Designing a minibinder against MraZ

The target is the transcriptional regulator MraZ from the Parcubacteria group.

Target sequence: MFIGEYQHNIDPKKRLALPSKFRKELGRRVVVTRGKDRCLQLFPHKTWLSISEEVKKLGHVESDQRYARFTFSGASEIEIDSIGRILIPEFLREFADLKNPIIITGVHDRVEIWNALSWSSYRKRLESEYA

Starting binder sequence: MTEEEAIEAIVDRGAEFFARQVPDPAKTERFRRLLRERLQRDPEMSYTEMLFTSFGRLKDQAIAQ

This is the structural model for those sequences.
Amino acid sequence: MFIGEYQHNIDPKKRLALPSKFRKELGRRVVVTRGKDRCLQLFPHKTWLSISEEVKKLGHVESDQRYARFTFSGASEIEIDSIGRILIPEFLREFADLKNPIIITGVHDRVEIWNALSWSSYRKRLESEYA
Amino acid sequence: MTEEEAIEAIVDRGAEFFARQVPDPAKTERFRRLLRERLQRDPEMSYTEMLFTSFGRLKDQAIAQ
Repeated sequence: MFIGEYQHNIDPKKRLALPSKFRKELGRRVVVTRGKDRCLQLFPHKTWLSISEEVKKLGHVESDQRYARFTFSGASEIEIDSIGRILIPEFLREFADLKNPIIITGVHDRVEIWNALSWSSYRKRLESEYA
Repeated sequence: MTEEEAIEAIVDRGAEFFARQVPDPAKTERFRRLLRERLQRDPEMSYTEMLFTSFGRLKDQAIAQ
């Protein structure tokens, strides 16, 4: 289970260190893709396969394929390097407007990666809903 | 199809997916209630969106009881 919020920076070579607390559960192979509110979602490879197989069972009978296209067309399988960093594809860094500082948060079965301003705006909307 | 029927279709399918991972009828019933409540707040959420955005949290909540 992924929990917690961390602040990291993308280095000059565009690599992002992942929190050491997340690395064991993420494993070496991960999938990064688009998320709601202009974040990125980062899945352990096993979790990605499980969800993908469940979506595959829906086949062509699902009436709304928009979220599937949003998520699968942006998905990239990447590896975490020996010191715990990832290189997020450029088109995903652009989608999420990744600028330092970067917020990395655990969301149970996945990790989310946010521009700090986008994260702040998202939290403000959540607080408004629950206030 | 009514909004309520659409919600229940997603709840039924989600509960089947949950039960394959967590074969516990009581936890499955907790998961059903949690998912139904979540969908009532966002009735336009598709099953695919639920899987990618909400399933993990609802599963952990259902297990933690």

All structures here were computed, and every binding outcome is a prediction drawn from them rather than a measurement.

1. Ser46→Lys/Phe52→Ile/Thr53→Ile in the binder greatly weakened predicted binding relative to the starting design, the first reference. The variant could not be placed reliably on the target. Phe52, in the binder's third helix, had nestled among the target's Phe43, Trp48, Ile51, Tyr67, Thr71 and Phe72, a largely aromatic pocket that isoleucine may fill poorly.

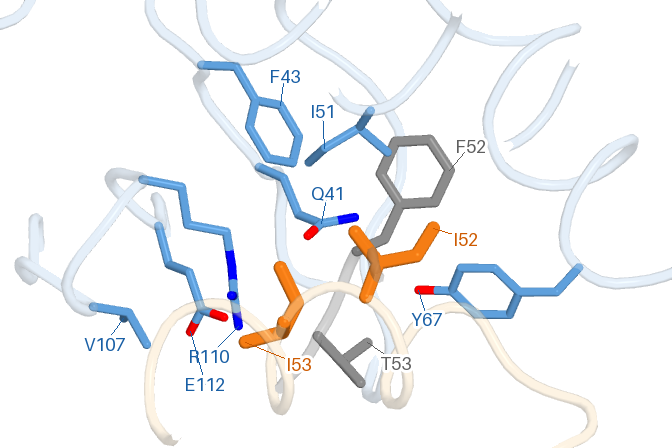
Phe52→Ile/Thr53→Ile overlaid on the reference pose near the target's Phe43, Tyr67 and Arg110, with old side chains gray, new ones orange and target residues blue. These views use one predicted model apiece and draw its polar contacts as dashes; the text counts only contacts that most of the models share.

2. The binder with Phe17→Leu/Ser54→Gly/Arg57→Tyr was expected to bind less avidly than the reference. Leu17, in the first helix, still lay against the target's Glu54, and Tyr57 against its His108, while Gly54 gave up a glancing contact. However, binder Tyr47 lost its hydrogen bond and packing with target Glu54, a possible cost.

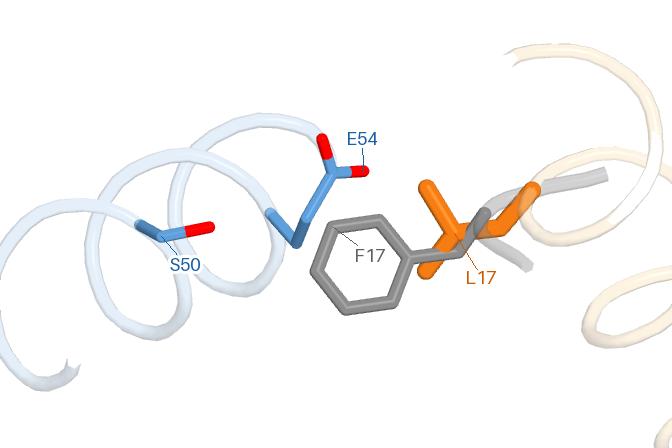
Phe17→Leu beside the target's Ser50 and Glu54.

3. The Thr48→Ile/Glu49→Gln/Asp60→Trp variant was predicted to associate less readily than the reference. Ile48 touched more of the target, but Gln49 lost the salt bridge to target Lys36, and Trp60 the hydrogen bond to target His108. The added packing apparently did not make up for these polar interactions.

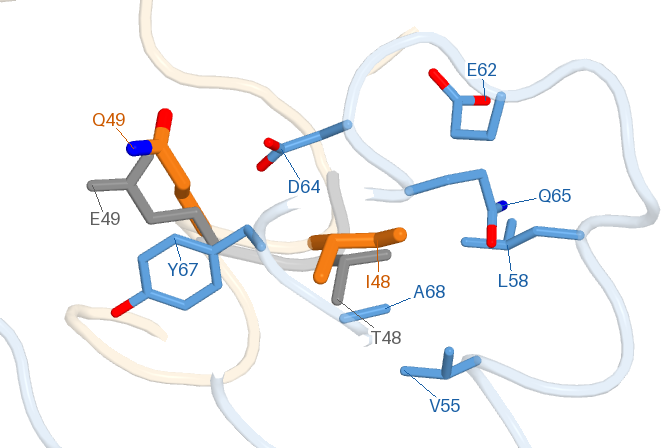
Thr48→Ile/Glu49→Gln near the target's Val55, Leu58, Asp64 and Tyr67.

4. Asp42→Leu/Glu49→Lys/Leu51→Ile sharply weakened predicted binding, leaving no dependable pose. Lys49 put a positive charge where glutamate had paired with the target's Lys36, which could turn attraction into repulsion. Binder Leu51 had also rested on the target's Ile51 and Glu54, so the cause may be shared.

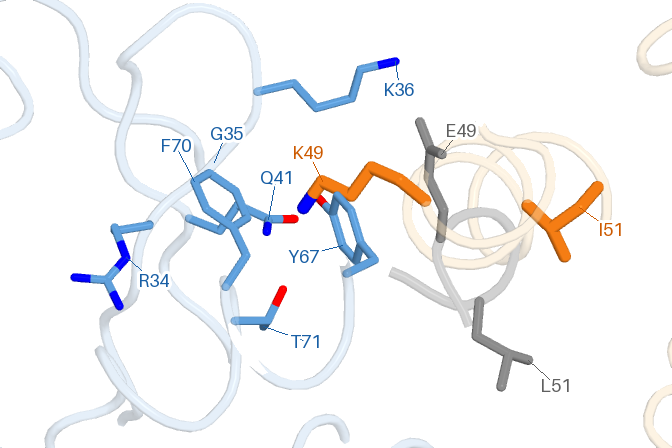
Glu49→Lys/Leu51→Ile overlaid on the reference pose near the target's Lys36, Gln41 and Tyr67.

5. With Arg41→Leu/Glu49→Ala/Leu51→Met/Asp60→Ile, the binder was expected to bind far less avidly. Ala49 and Ile60 kept their packing but could not form the salt bridge to target Lys36 or the hydrogen bond to target His108. Met51 shifted from the target's Ile51 toward its Val55, and binder Phe52 lost its backbone hydrogen bond to target Arg110.

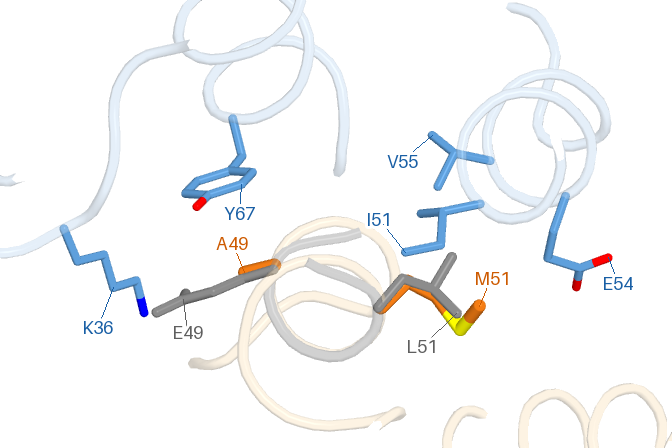
Leu51→Met/Glu49→Ala with the target's Lys36, Ile51, Val55 and Tyr67.

6. The Phe17→Tyr/Arg20→Glu/Arg57→Glu variant was predicted to associate more readily and became the reference. Tyr17 stayed against the target's Glu54 and added hydrogen bonds to the side chain and backbone of its Ser50. Glu20 swapped partners, forming a salt bridge with target Lys57 but now facing a like charge at Glu54. Glu57 still touched target His108. The new hydrogen bonds are a plausible source of the gain, though no substitution was tested alone.

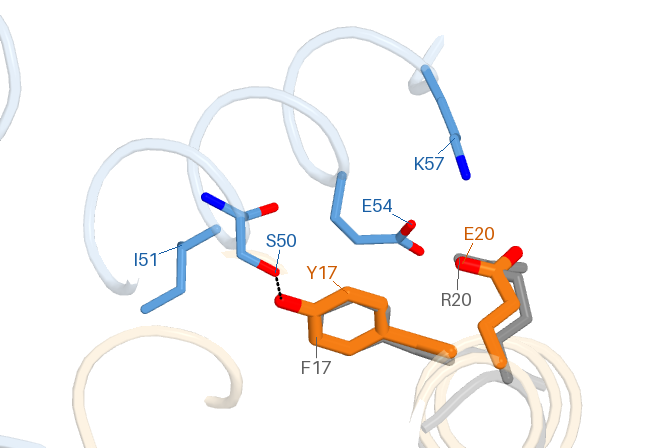
Phe17→Tyr/Arg20→Glu beside the target's Ser50, Glu54 and Lys57.

7. Phe52→Ile/Thr53→Ile/Glu57→Tyr greatly weakened predicted binding. Ile52 reached the target's Tyr67 and Thr71 but lost its Phe43, Trp48, Ile51 and Phe72. Ile53 gained packing on target Lys36 and Tyr67, and Tyr57 stayed by His108, so the partly vacated pocket was the likeliest problem.

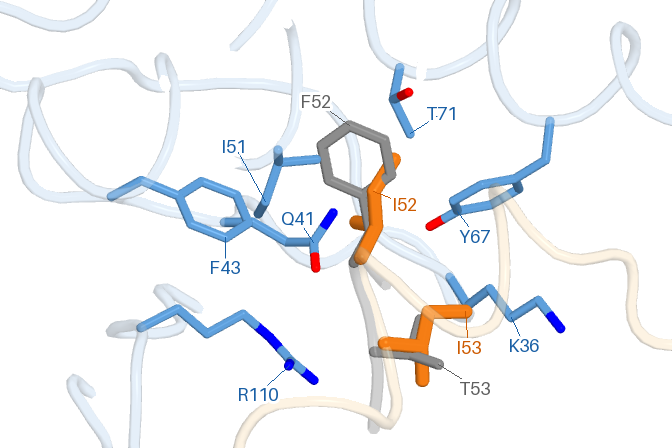
Phe52→Ile/Thr53→Ile among the target's Lys36, Phe43, Tyr67 and Thr71.

8. The binder carrying Arg13→Glu/Leu51→Tyr/Glu57→His was expected to bind far less avidly, and its position on the target was uncertain. Arg13 had leaned on the target's Leu58. Tyrosine may have been too bulky for the spot Leu51 occupied against the target's Ile51 and Glu54, though without a trustworthy structure this remained a guess.

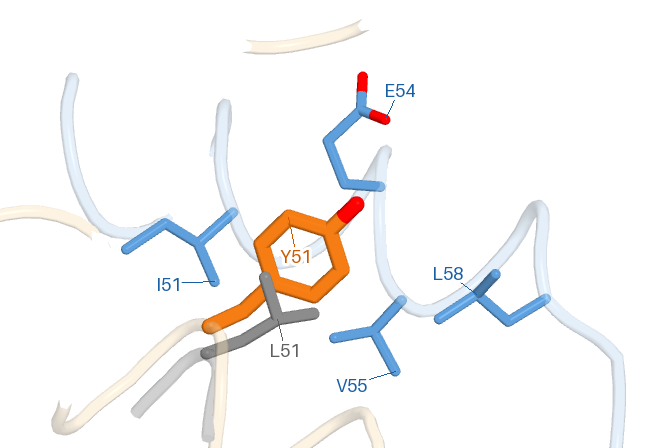
Leu51→Tyr near the target's Ile51, Glu54, Val55 and Leu58.

9. The Glu16→Ala/Glu37→Arg/Ser46→Gly/Thr48→Val variant was predicted to associate more readily, and all four substitutions were carried forward. Val48, shaped like threonine but nonpolar, kept the target's Val55 and Asp64 as neighbors and also met its Tyr67 and Ala68. In the preceding loop, Gly46 gave up serine's hydrogen bond to target Asp64, but the backbones of binder Tyr47 and Val48 now bonded to that residue, suggesting a closer fit. Binder positions 16 and 37 made no lasting contact.

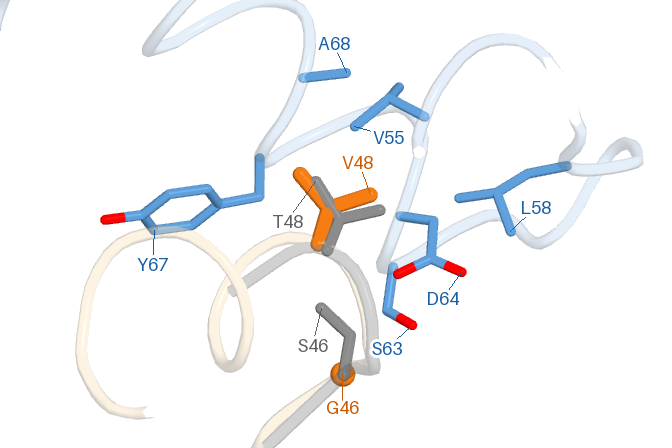
Thr48→Val/Ser46→Gly beside the target's Val55, Asp64, Tyr67 and Ala68.

10. Gly56→Phe/Glu57→Arg/Asp60→Ser weakened predicted binding. Where glycine had only grazed the surface, Phe56 lay against the target's Thr47, Ile51 and Asp109. Arg57 and Ser60 held on to target His108, but Ser60 lost Met1, and binder Thr53 lost its backbone hydrogen bond to target Arg110. The new ring may have nudged the helix out of place.

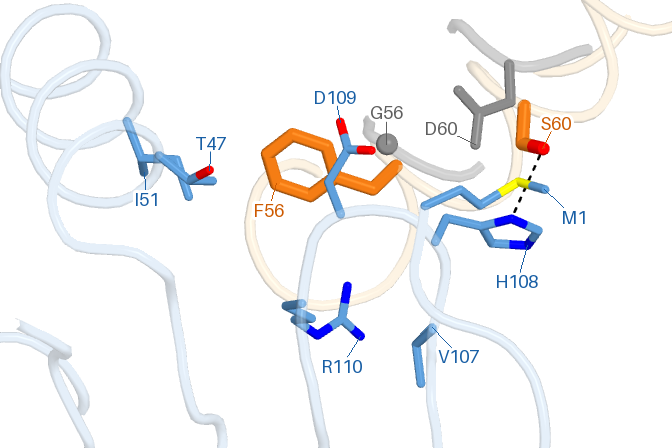
Gly56→Phe/Asp60→Ser near the target's Met1, Thr47, His108 and Asp109.

11. With Glu20→Phe/Val48→Lys/Glu49→Asp/Gly56→Thr, the binder was expected to bind far less avidly, and no convincing complex emerged. Phe20 removed the charge that had paired with target Lys57, Lys48 brought a charge to a mostly nonpolar patch, and the shorter Asp49 may have struggled to reach target Lys36.

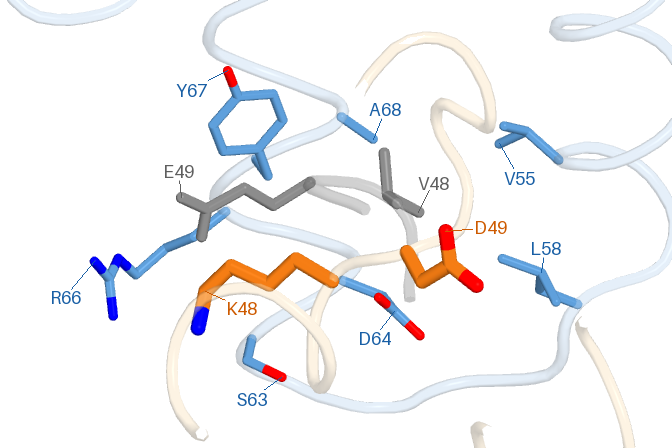
Val48→Lys/Glu49→Asp overlaid on the reference pose near the target's Val55, Asp64 and Tyr67.

12. The Tyr47→Phe/Val48→Ile/Glu57→Met/Asp60→Arg variant was predicted to associate much less readily. Phe47 kept its packing but lacked the hydroxyl that had bonded to target Glu54. Arg60 traded the target's His108 for a salt bridge with its Asp109, while Ile48 additionally reached its Leu58. The lost hydrogen bonds may have outweighed these gains.

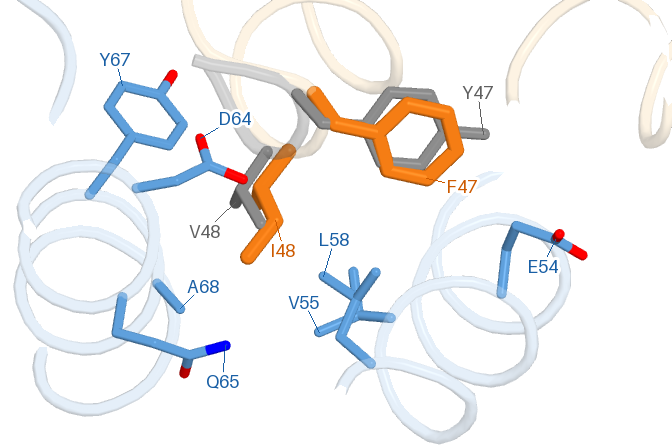
Val48→Ile/Tyr47→Phe with the target's Glu54, Val55, Leu58 and Asp64.

13. Gly56→Glu/Glu57→Arg/Asp60→Arg greatly weakened predicted binding. Glu56 lay against the target's Asp109, an unpromising pairing of acids. Arg57 still touched target His108, but Arg60 kept only Met1, again suggesting that the aspartate's hold on His108 mattered.

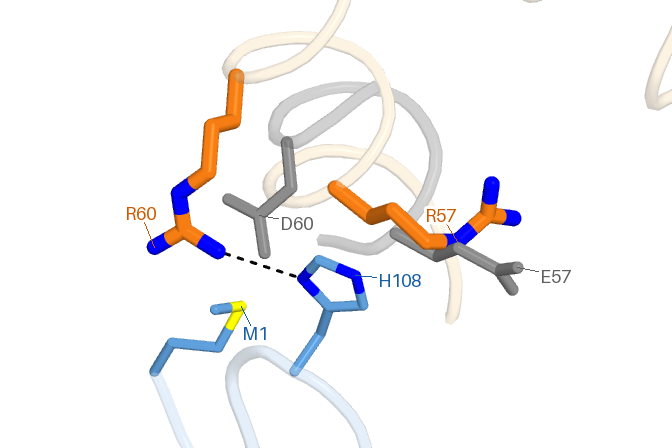
Asp60→Arg/Glu57→Arg beside the target's Met1 and His108.

14. The binder with Glu4→Ala/Ala6→Arg/Ser54→Asp was expected to bind more avidly and became the reference. None of these positions, two in the first helix and one in the third, touched the target consistently before or after. Binder Tyr17 gained a hydrogen bond to the backbone of target Ile51, but the contacts did not reveal how the substitutions helped.

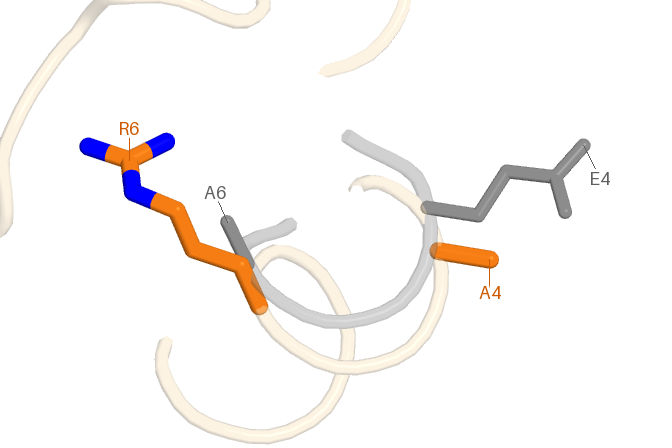
Ala6→Arg/Glu4→Ala, with no target residue near enough to be drawn.

15. The Glu20→Gln/Val48→Glu/Thr53→Tyr variant was predicted to associate far less readily. Gln20 lost the salt bridge to target Lys57. Glu48 put an acid beside the target's Asp64 and lost its Tyr67 and Ala68, and the binder's backbone hydrogen bonds to Asp64 disappeared. Tyr53's new hydrogen bonds to the target's Gln41 and Lys36 backbone apparently could not compensate.

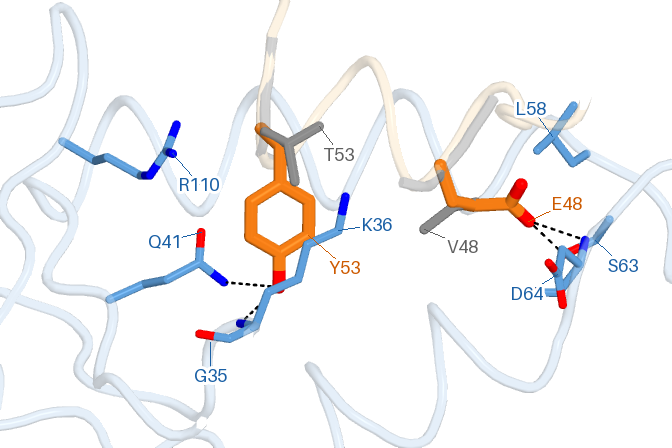
Val48→Glu/Thr53→Tyr near the target's Lys36, Gln41, Leu58 and Asp64.

16. Tyr17→Ala/Glu49→Ala/Phe52→Leu sharply weakened predicted binding. Ala17 lost the hydrogen bonds to the target's Ser50 and Ile51, Ala49 lost the salt bridge to its Lys36, and Leu52 no longer reached its Trp48 or Phe72. With all three anchors trimmed together, their separate costs could not be told apart.

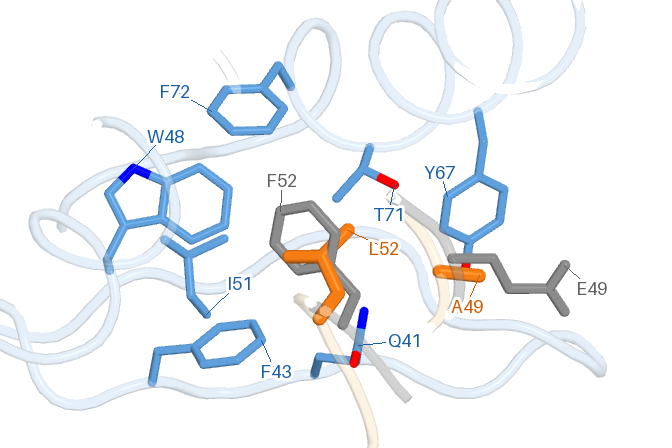
Phe52→Leu/Glu49→Ala among the target's Phe43, Trp48, Tyr67 and Phe72.

17. The binder with Tyr17→His/Val48→Arg/Glu57→Leu was expected to bind far less avidly, and it had no reliable docked position. Histidine may have been too short to reproduce tyrosine's hydrogen bonds to target Ser50. Arg48 probably suited the patch around the target's Val55 and Ala68 as poorly as lysine and glutamate seemed to.

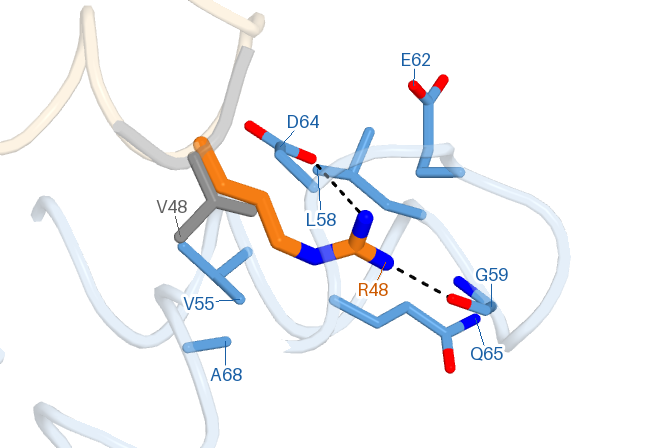
Val48→Arg near the target's Val55, Leu58, Asp64 and Ala68.

The best design overall was variant 14, which also carried the substitutions of variants 6 and 9. It was predicted to bind far better than the starting design, with a confidently modelled interface.

Final binder sequence: MTEAERIEAIVDRGAAYFAEQVPDPAKTERFRRLLRRRLQRDPEMGYVEMLFTDFGELKDQAIAQ

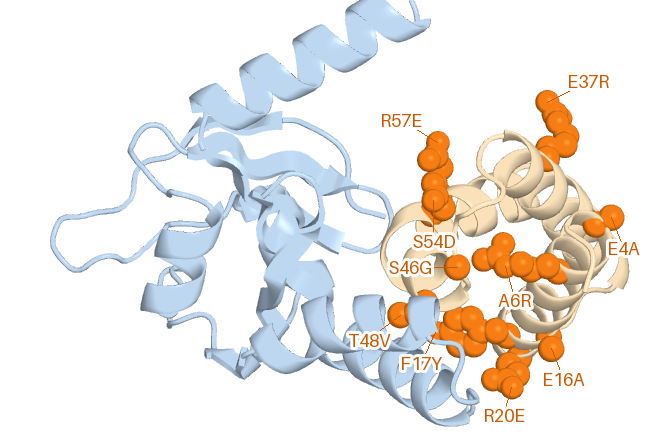
The final complex, with the target pale blue, the binder pale orange and side chains that differ from the start shown as orange spheres.

Because substitutions always came in groups, the preferences at single positions are inferences. The predictions favor a binder whose third helix carries most of the interface, with Phe52 filling the target's aromatic pocket, Leu51 beside it and a compact, nonpolar Val48 against the target's Val55, Tyr67 and Ala68. Around this core, they favor binder Tyr47 bonding to target Glu54, Glu49 pairing with target Lys36, and Glu57 and Asp60 at target His108. In the first helix, they favor Tyr17 bonding to target Ser50 and Glu20 pairing with target Lys57.

The predictions argue against aliphatic replacements for the binder's Phe52, a charge at position 48, anything larger than glycine at 56, and giving up Glu49 or Asp60. Extra contacts generally did not pay when established hydrogen bonds or salt bridges were lost along the way.